# Pairing a minibinder with a strand of an HPF/RaiA protein

The edge of a β-strand offers backbone hydrogen bonds to almost any partner, so a binder's side chains must supply the specificity. Here the target, an HPF/RaiA family ribosome-associated protein from Rhodocyclaceae, presented a strand that mixed hydrophobic and acidic residues beside an arginine-rich helix.

Target sequence: MKVEVQAKGLSAATFFRQHARKRMNVALGRFRDSVQTITVHLSDINGPRGGADKLCRIVVRLKNSSLVVIEELGDDIFKVIDKVADRVHQSVSRQVGRVNRAARGQHRTITQLQLLPEAV

Starting binder, 74 residues: HIEVRPDFAGDTVTISIRDERGVFPLVVPLSPEPQPIEIQTGSNRFDATANNRRLEVRILDPNNPEVWRFEREQ

Computed backbone of the complex, before any changes:
Amino acid sequence: MKVEVQAKGLSAATFFRQHARKRMNVALGRFRDSVQTITVHLSDINGPRGGADKLCRIVVRLKNSSLVVIEELGDDIFKVIDKVADRVHQSVSRQVGRVNRAARGQHRTITQLQLLPEAV
Amino acid sequence: HIEVRPDFAGDTVTISIRDERGVFPLVVPLSPEPQPIEIQTGSNRFDATANNRRLEVRILDPNNPEVWRFEREQ
């Protein structure tokens, strides 16, 4: 599963890119058939913002054209990446559930796709 | 406190969300069918829906629910 990672203004960006790729593969691997693109933006916002100046934005495009955009600021880029990865997993799971119900033309309330509930 | 603004341009819309941390622009391709977009900036979560003519953004805050609705001039 291809993960594009862009880093700006961060020292030792190789380590941060590798961590981001690892966390995205863990967070989204089971949805690979639904995911079209994953882009991670990592940056140091050089501003006097009280120390919360590391940004991670994740943009996930699903094959049905749905989008999930998660971003967070913090003072520790590894922790920010971890937080955003957990959130993107939850968001993509919700969006995949919505798409599965719509694709089946779900007129009934009973779940039928692989008998997994649309817990949405 | 939170501002949401659209910029429709050709086959995209740029959704700009402003809060106390800054402005977060998001470029979204448009389609004839409404497309769901889930957005989270920090602790603020939004559901958005966009098609060729309309954008709706809803903040998911039970204490202060707010909806921004925009329609393209064309």

The binder's fourth strand paired with target Leu67, Val69 and Glu71. Each variant was made from, and compared with, the best design so far, called the parent. All structures and binding changes were computed predictions, with nothing measured in the lab.

## F24H

Binder Phe24, in a loop, lay against target Glu71. Histidine here was expected to reduce affinity greatly. It added a hydrogen bond to Glu71, but binder Thr41 lost contact with that residue. The position may favor a hydrophobic side chain.

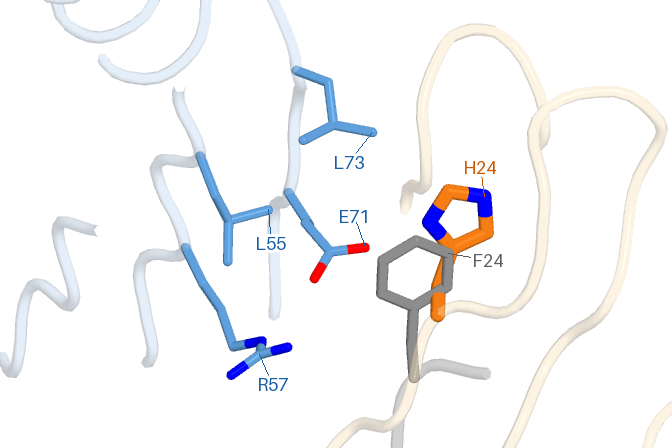
F24H near target Leu55, Arg57, Glu71 and Leu73, with the old side chain gray, the new one orange and target residues blue. Here and below, any dashes link polar atoms that lie close in one sampled model; only those that persist from model to model count as bonds in the text.

## Q40N

On the pairing strand, binder Gln40 made backbone hydrogen bonds with target Val69 and Glu71 and touched Ile70 and Arg87. The variant scored far below the parent and could not be placed reliably. Asparagine, one methylene shorter, may not reach the same surface.

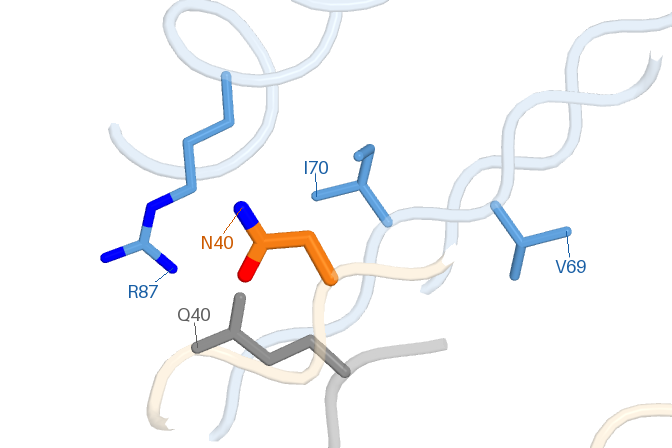
Q40N with target Val69, Ile70 and Arg87.

## R45F/D47P

On the binder's fifth strand, Arg45 sat near the like charge of target Arg94, and Asp47 grazed Arg98. Predicted affinity decreased sharply, and no dependable pose emerged. Proline can disrupt a strand, though either substitution could have been responsible.

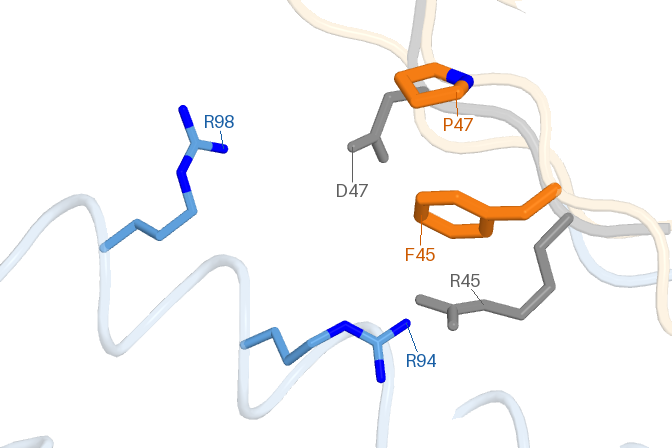
R45F/D47P with target Arg94 and Arg98.

## L26Y

Binder Leu26, on the third strand, rested on target Val69. Tyrosine scored far below the parent, leaving the binding geometry uncertain. Its larger, polar-tipped ring perhaps fitted this hydrophobic contact poorly.

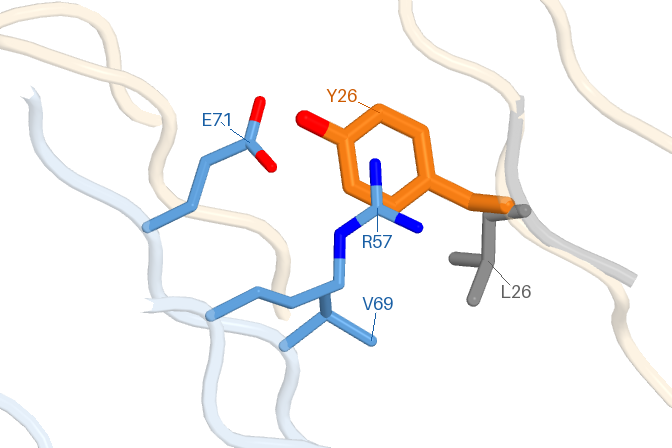
L26Y laid onto the parent's pose, with target Arg57, Val69 and Glu71.

## N51T

Binder Asn51 occupied a loop with no persistent target contact. Threonine was expected to enhance affinity, and this variant became the parent. The binder shifted on the target, but Thr51 made no steady contact either, so any effect was presumably indirect.

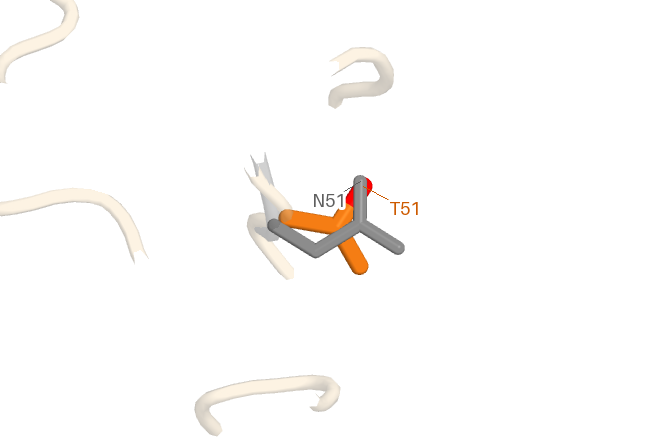
N51T with the earlier binder laid onto the variant's pose, and no target residue close enough to draw.

## P34I/Q40M

Binder Pro34, in a loop, had no regular target partner, while Gln40 paired with the target strand and touched Ile70 and Arg87. Predicted affinity decreased steeply. Met40 kept those contacts and Ile34 added none. Binder Thr41 gained a hydrogen bond to target Glu71, but binder Arg21 lost its salt bridge to Glu72, a possible cost.

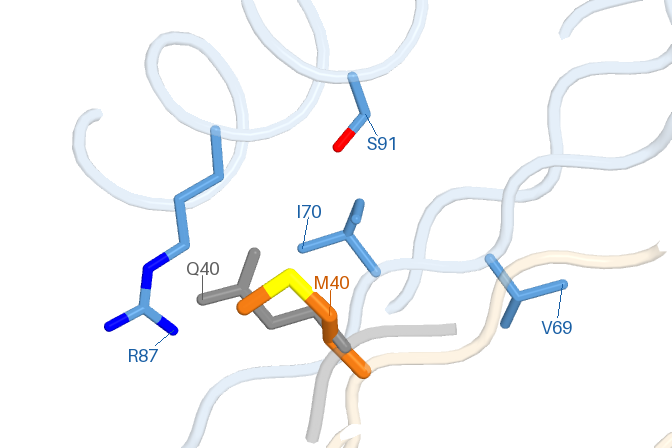
Q40M with target Val69, Ile70, Arg87 and Ser91.

## D47Q

Binder Asp47 only brushed target Arg98. Its neutral replacement scored below the parent. Gln47 held no contact, the binder moved, and binder Glu38 lost hydrogen bonds to target Ser91 and Gln95. A negative charge may help position the binder beside this basic helix.

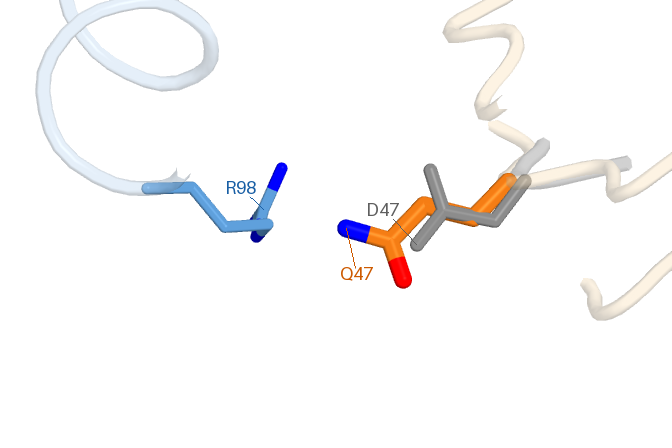
D47Q with target Arg98.

## I37W/G42R

Binder Ile37 lay on target Leu67, and Gly42, just beyond the pairing strand, hydrogen-bonded through its backbone to Glu71 and Arg87. The pair was expected to reduce affinity substantially, and gave no trustworthy pose. Added bulk at either position could have obstructed pairing.

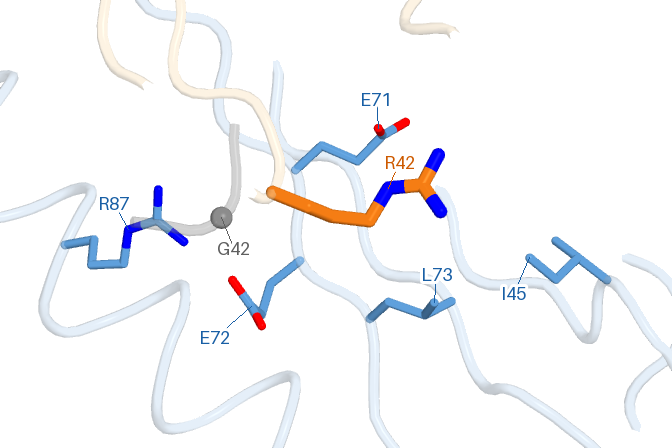
G42R with target Ile45, Glu71, Glu72, Leu73 and Arg87.

## R21I/R45Q

From a loop, binder Arg21 formed a salt bridge with target Glu72, and both touched Leu73 and hydrogen-bonded to its backbone. Binder Arg45 neighbored target Arg94. This variant scored far below the parent. Neither new residue held a contact, the pose changed, and binder Thr41 left target Glu71. Losing Arg21's interactions plausibly outweighed any relief of repulsion.

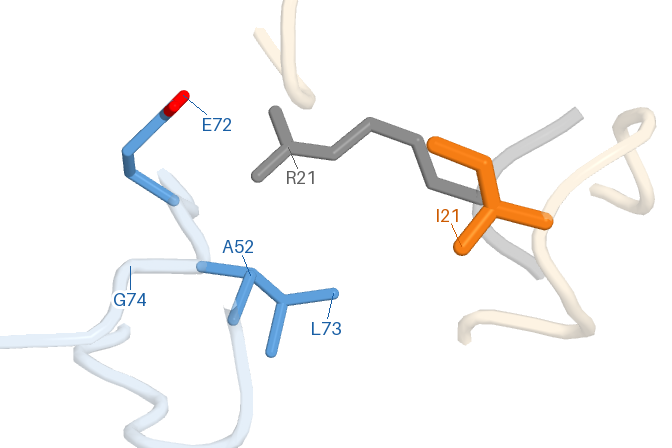
R21I with target Ala52, Glu72, Leu73 and Gly74.

## F24L/Q40R

Binder Phe24 now touched target Glu71 and Leu73, while Gln40 lay against Ile70 and Arg87. Predicted affinity decreased greatly. Leu24 retained only Glu71. Arg40 kept the backbone pairing and hydrogen-bonded to target Gln90, but left Ile70 and brought positive charge beside Arg87, a likely penalty. The binder also shifted, losing Arg21's salt bridge and Thr41's contact.

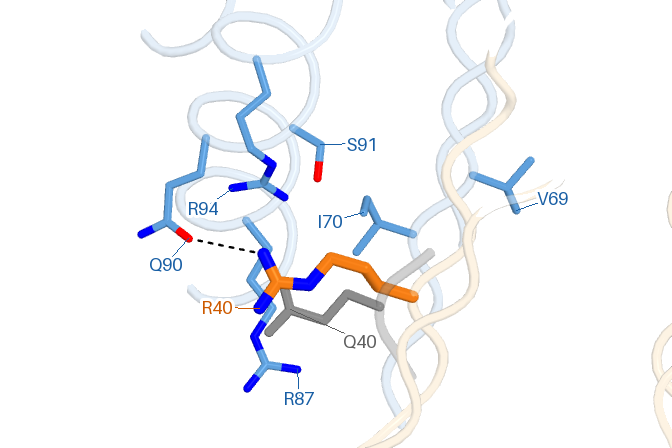
Q40R with target Val69, Ile70, Arg87, Gln90, Ser91 and Arg94.

## E38L/I39V

Binder Glu38 paired with the backbone of target Leu67 and Val69, hydrogen-bonded to Ser91 and Gln95, and formed a salt bridge with Arg94. Binder Ile39 skimmed Val69. The variant scored far below the parent. Without a credible pose, the cause could not be traced to either substitution.

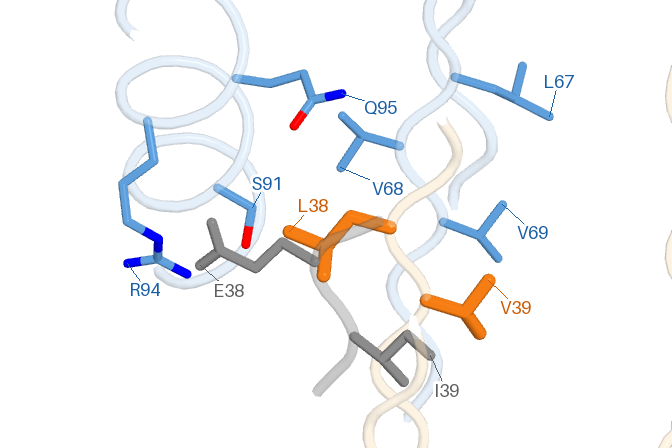
E38L/I39V with target Leu67, Val68, Val69, Ser91, Arg94 and Gln95.

## G42A/D47Y

Binder Gly42 bonded through its backbone to target Glu71 and Arg87, and Asp47 lightly touched Arg98. A large decrease in affinity was predicted. In a shifted pose, Ala42 touched target Leu73 but lost both bonds, and Tyr47 found no partner. Binder Phe24 reached target Arg57, while Arg21's salt bridge and Glu38's bond to target Gln95 disappeared. Glycine's flexibility, the negative charge or both may have mattered.

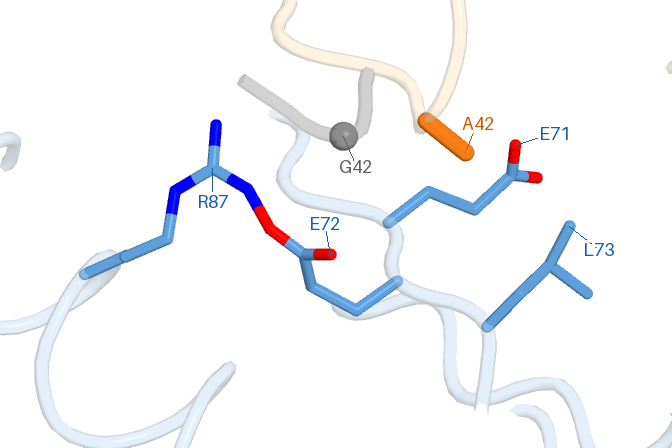
G42A with target Glu71, Glu72, Leu73 and Arg87.

## V28W

Binder Val28, on the third strand, made marginal contact with target Leu67. Tryptophan was expected to reduce affinity severely, and its complex could not be modelled with confidence. The space was probably too small for an indole ring.

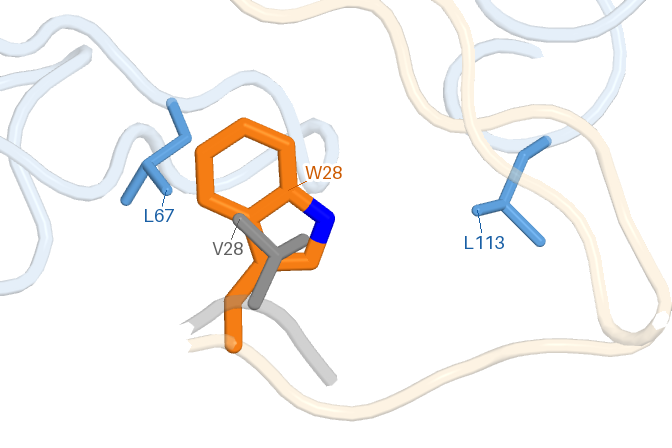
V28W with target Leu67 and Leu113.

## E38L/T41K

Binder Glu38 made polar contacts with target Ser91, Arg94 and Gln95, while Thr41, on the same strand, rested against Glu71. Predicted affinity increased, and both substitutions passed into the new parent. Leu38 gave up those polar bonds but kept the backbone pairing and its packing against Ser91. Lys41 formed a salt bridge with target Glu71.

That charge pair may have helped, although neither substitution was tested alone. E38L had fared very differently alongside I39V, so its effect could not be judged apart from its companion.

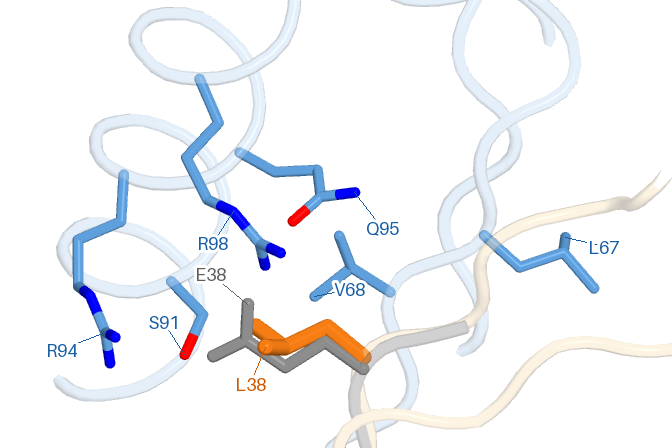
E38L with target Leu67, Val68, Ser91, Arg94, Gln95 and Arg98.

## G42D

Binder Gly42 still held target Glu71 and Arg87 through its backbone. Aspartate scored below the parent. It preserved both bonds and added one to the backbone of target Leu73, but approached the like-charged Glu72, which lost its salt bridge with binder Arg21. Repulsion and crowding were plausible causes.

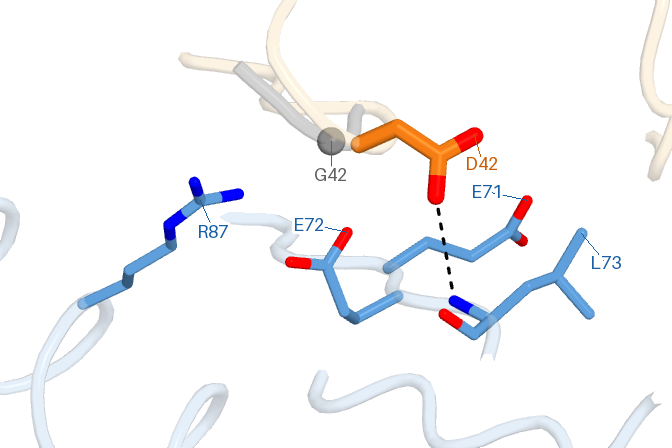
G42D with target Glu71, Glu72, Leu73 and Arg87.

## F24L

In this parent, binder Phe24 touched target Ile45, Leu55, Glu71 and Leu73, and its backbone bonded to Arg57. Predicted affinity was essentially unchanged, and the parent was retained. Leu24 settled against target Arg57, Val69 and Glu71, while binder Pro25 lost its backbone bond to Arg57. An aromatic ring thus seemed dispensable, which cast suspicion on Q40R in the earlier pair, albeit in a different parent.

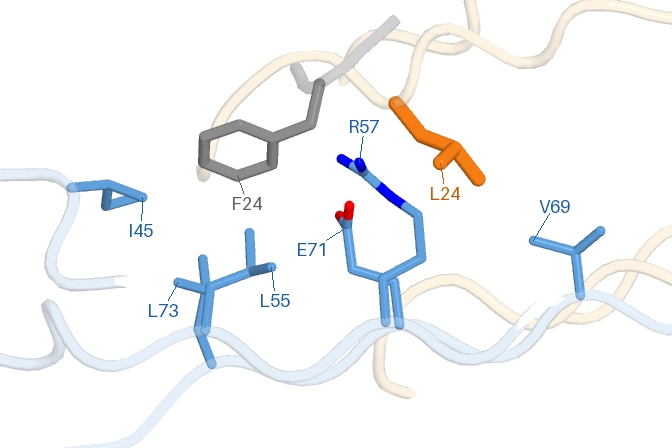
F24L with target Ile45, Leu55, Arg57, Val69, Glu71 and Leu73.

## R21V/V28L

Binder Arg21 engaged target Glu72 and Leu73, and Val28 now sat against Leu67. Together, the substitutions were expected to reduce affinity. Val21 still touched Leu73 but could form neither of arginine's polar bonds, and Leu28 only grazed Leu67. Either loss could have contributed.

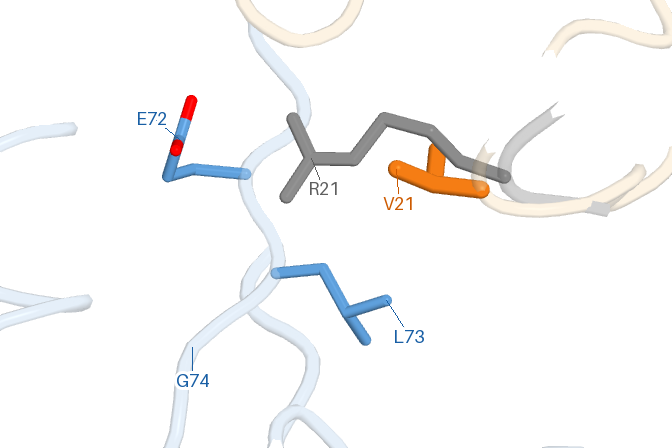
R21V with target Glu72, Leu73 and Gly74.

## E20D/R45A

Binder Glu20, in a loop, lacked a steady target contact, and Arg45 remained near target Arg94. The variant scored below the parent. Neither replacement engaged the target, and binder Arg21 lost its bonds to target Glu72 and Leu73. Shortening its neighbor may have disturbed that loop, though R45A could also have played a part.

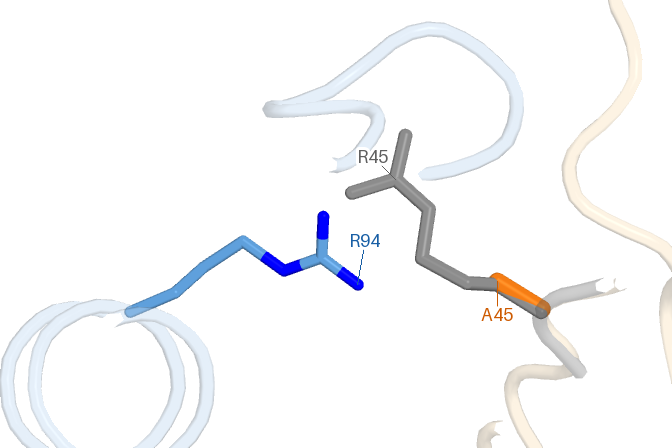
R45A with target Arg94.

## R45W

Binder Arg45 faced the positive charge of target Arg94. With tryptophan in its place, predicted affinity decreased sharply. Trp45 removed the like-charge pairing and lay against target Ile70 and Ser91, so the contacts did not explain the result.

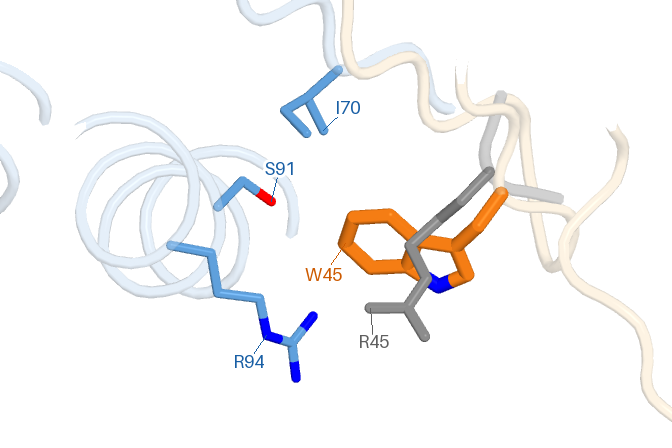
R45W with target Ile70, Ser91 and Arg94.

## What the predictions favored

The best design carried E38L/T41K/N51T. It scored far above the starting binder and had a confidently modelled interface.

Final binder: HIEVRPDFAGDTVTISIRDERGVFPLVVPLSPEPQPILIQKGSNRFDATATNRRLEVRILDPNNPEVWRFEREQ

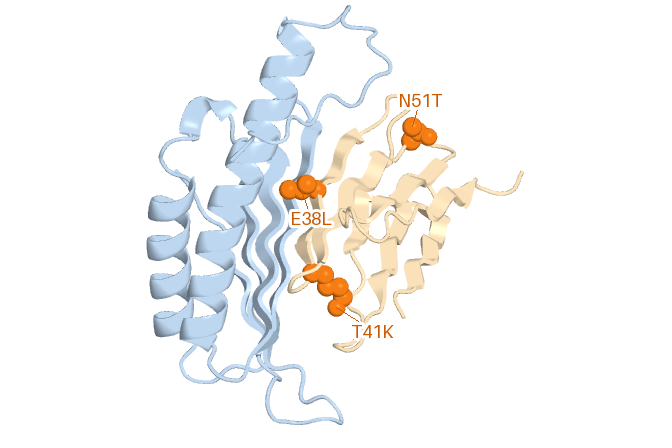
The final complex, with the target pale blue, the binder pale orange and side chains that differ from the start as orange spheres.

The predictions favored backbone pairing from binder Pro36, Leu38, Gln40 and Gly42 to target Leu67, Val69 and Glu71. Beside it, moderately sized hydrophobic residues, binder Leu26, Val28 and Ile37, covered target Val69 and Leu67. Binder position 24 accepted phenylalanine or leucine, and no tested alternative matched glutamine at 40 or glycine at 42.

Complementary charges surrounded this core: binder Arg21 with target Glu72, Lys41 with Glu71, and Asp47 with Arg98. Every variant seen to lose the Arg21 salt bridge scored below its parent. Binder Thr51 was favored without any steady contact.

The predictions argued against large rings at binder positions 26 and 28, histidine at 24, and probably new like charges beside target Glu72 or Arg87. They also discouraged replacing binder Arg45: despite its apparent repulsion with target Arg94, every variant that removed it was predicted to bind more weakly.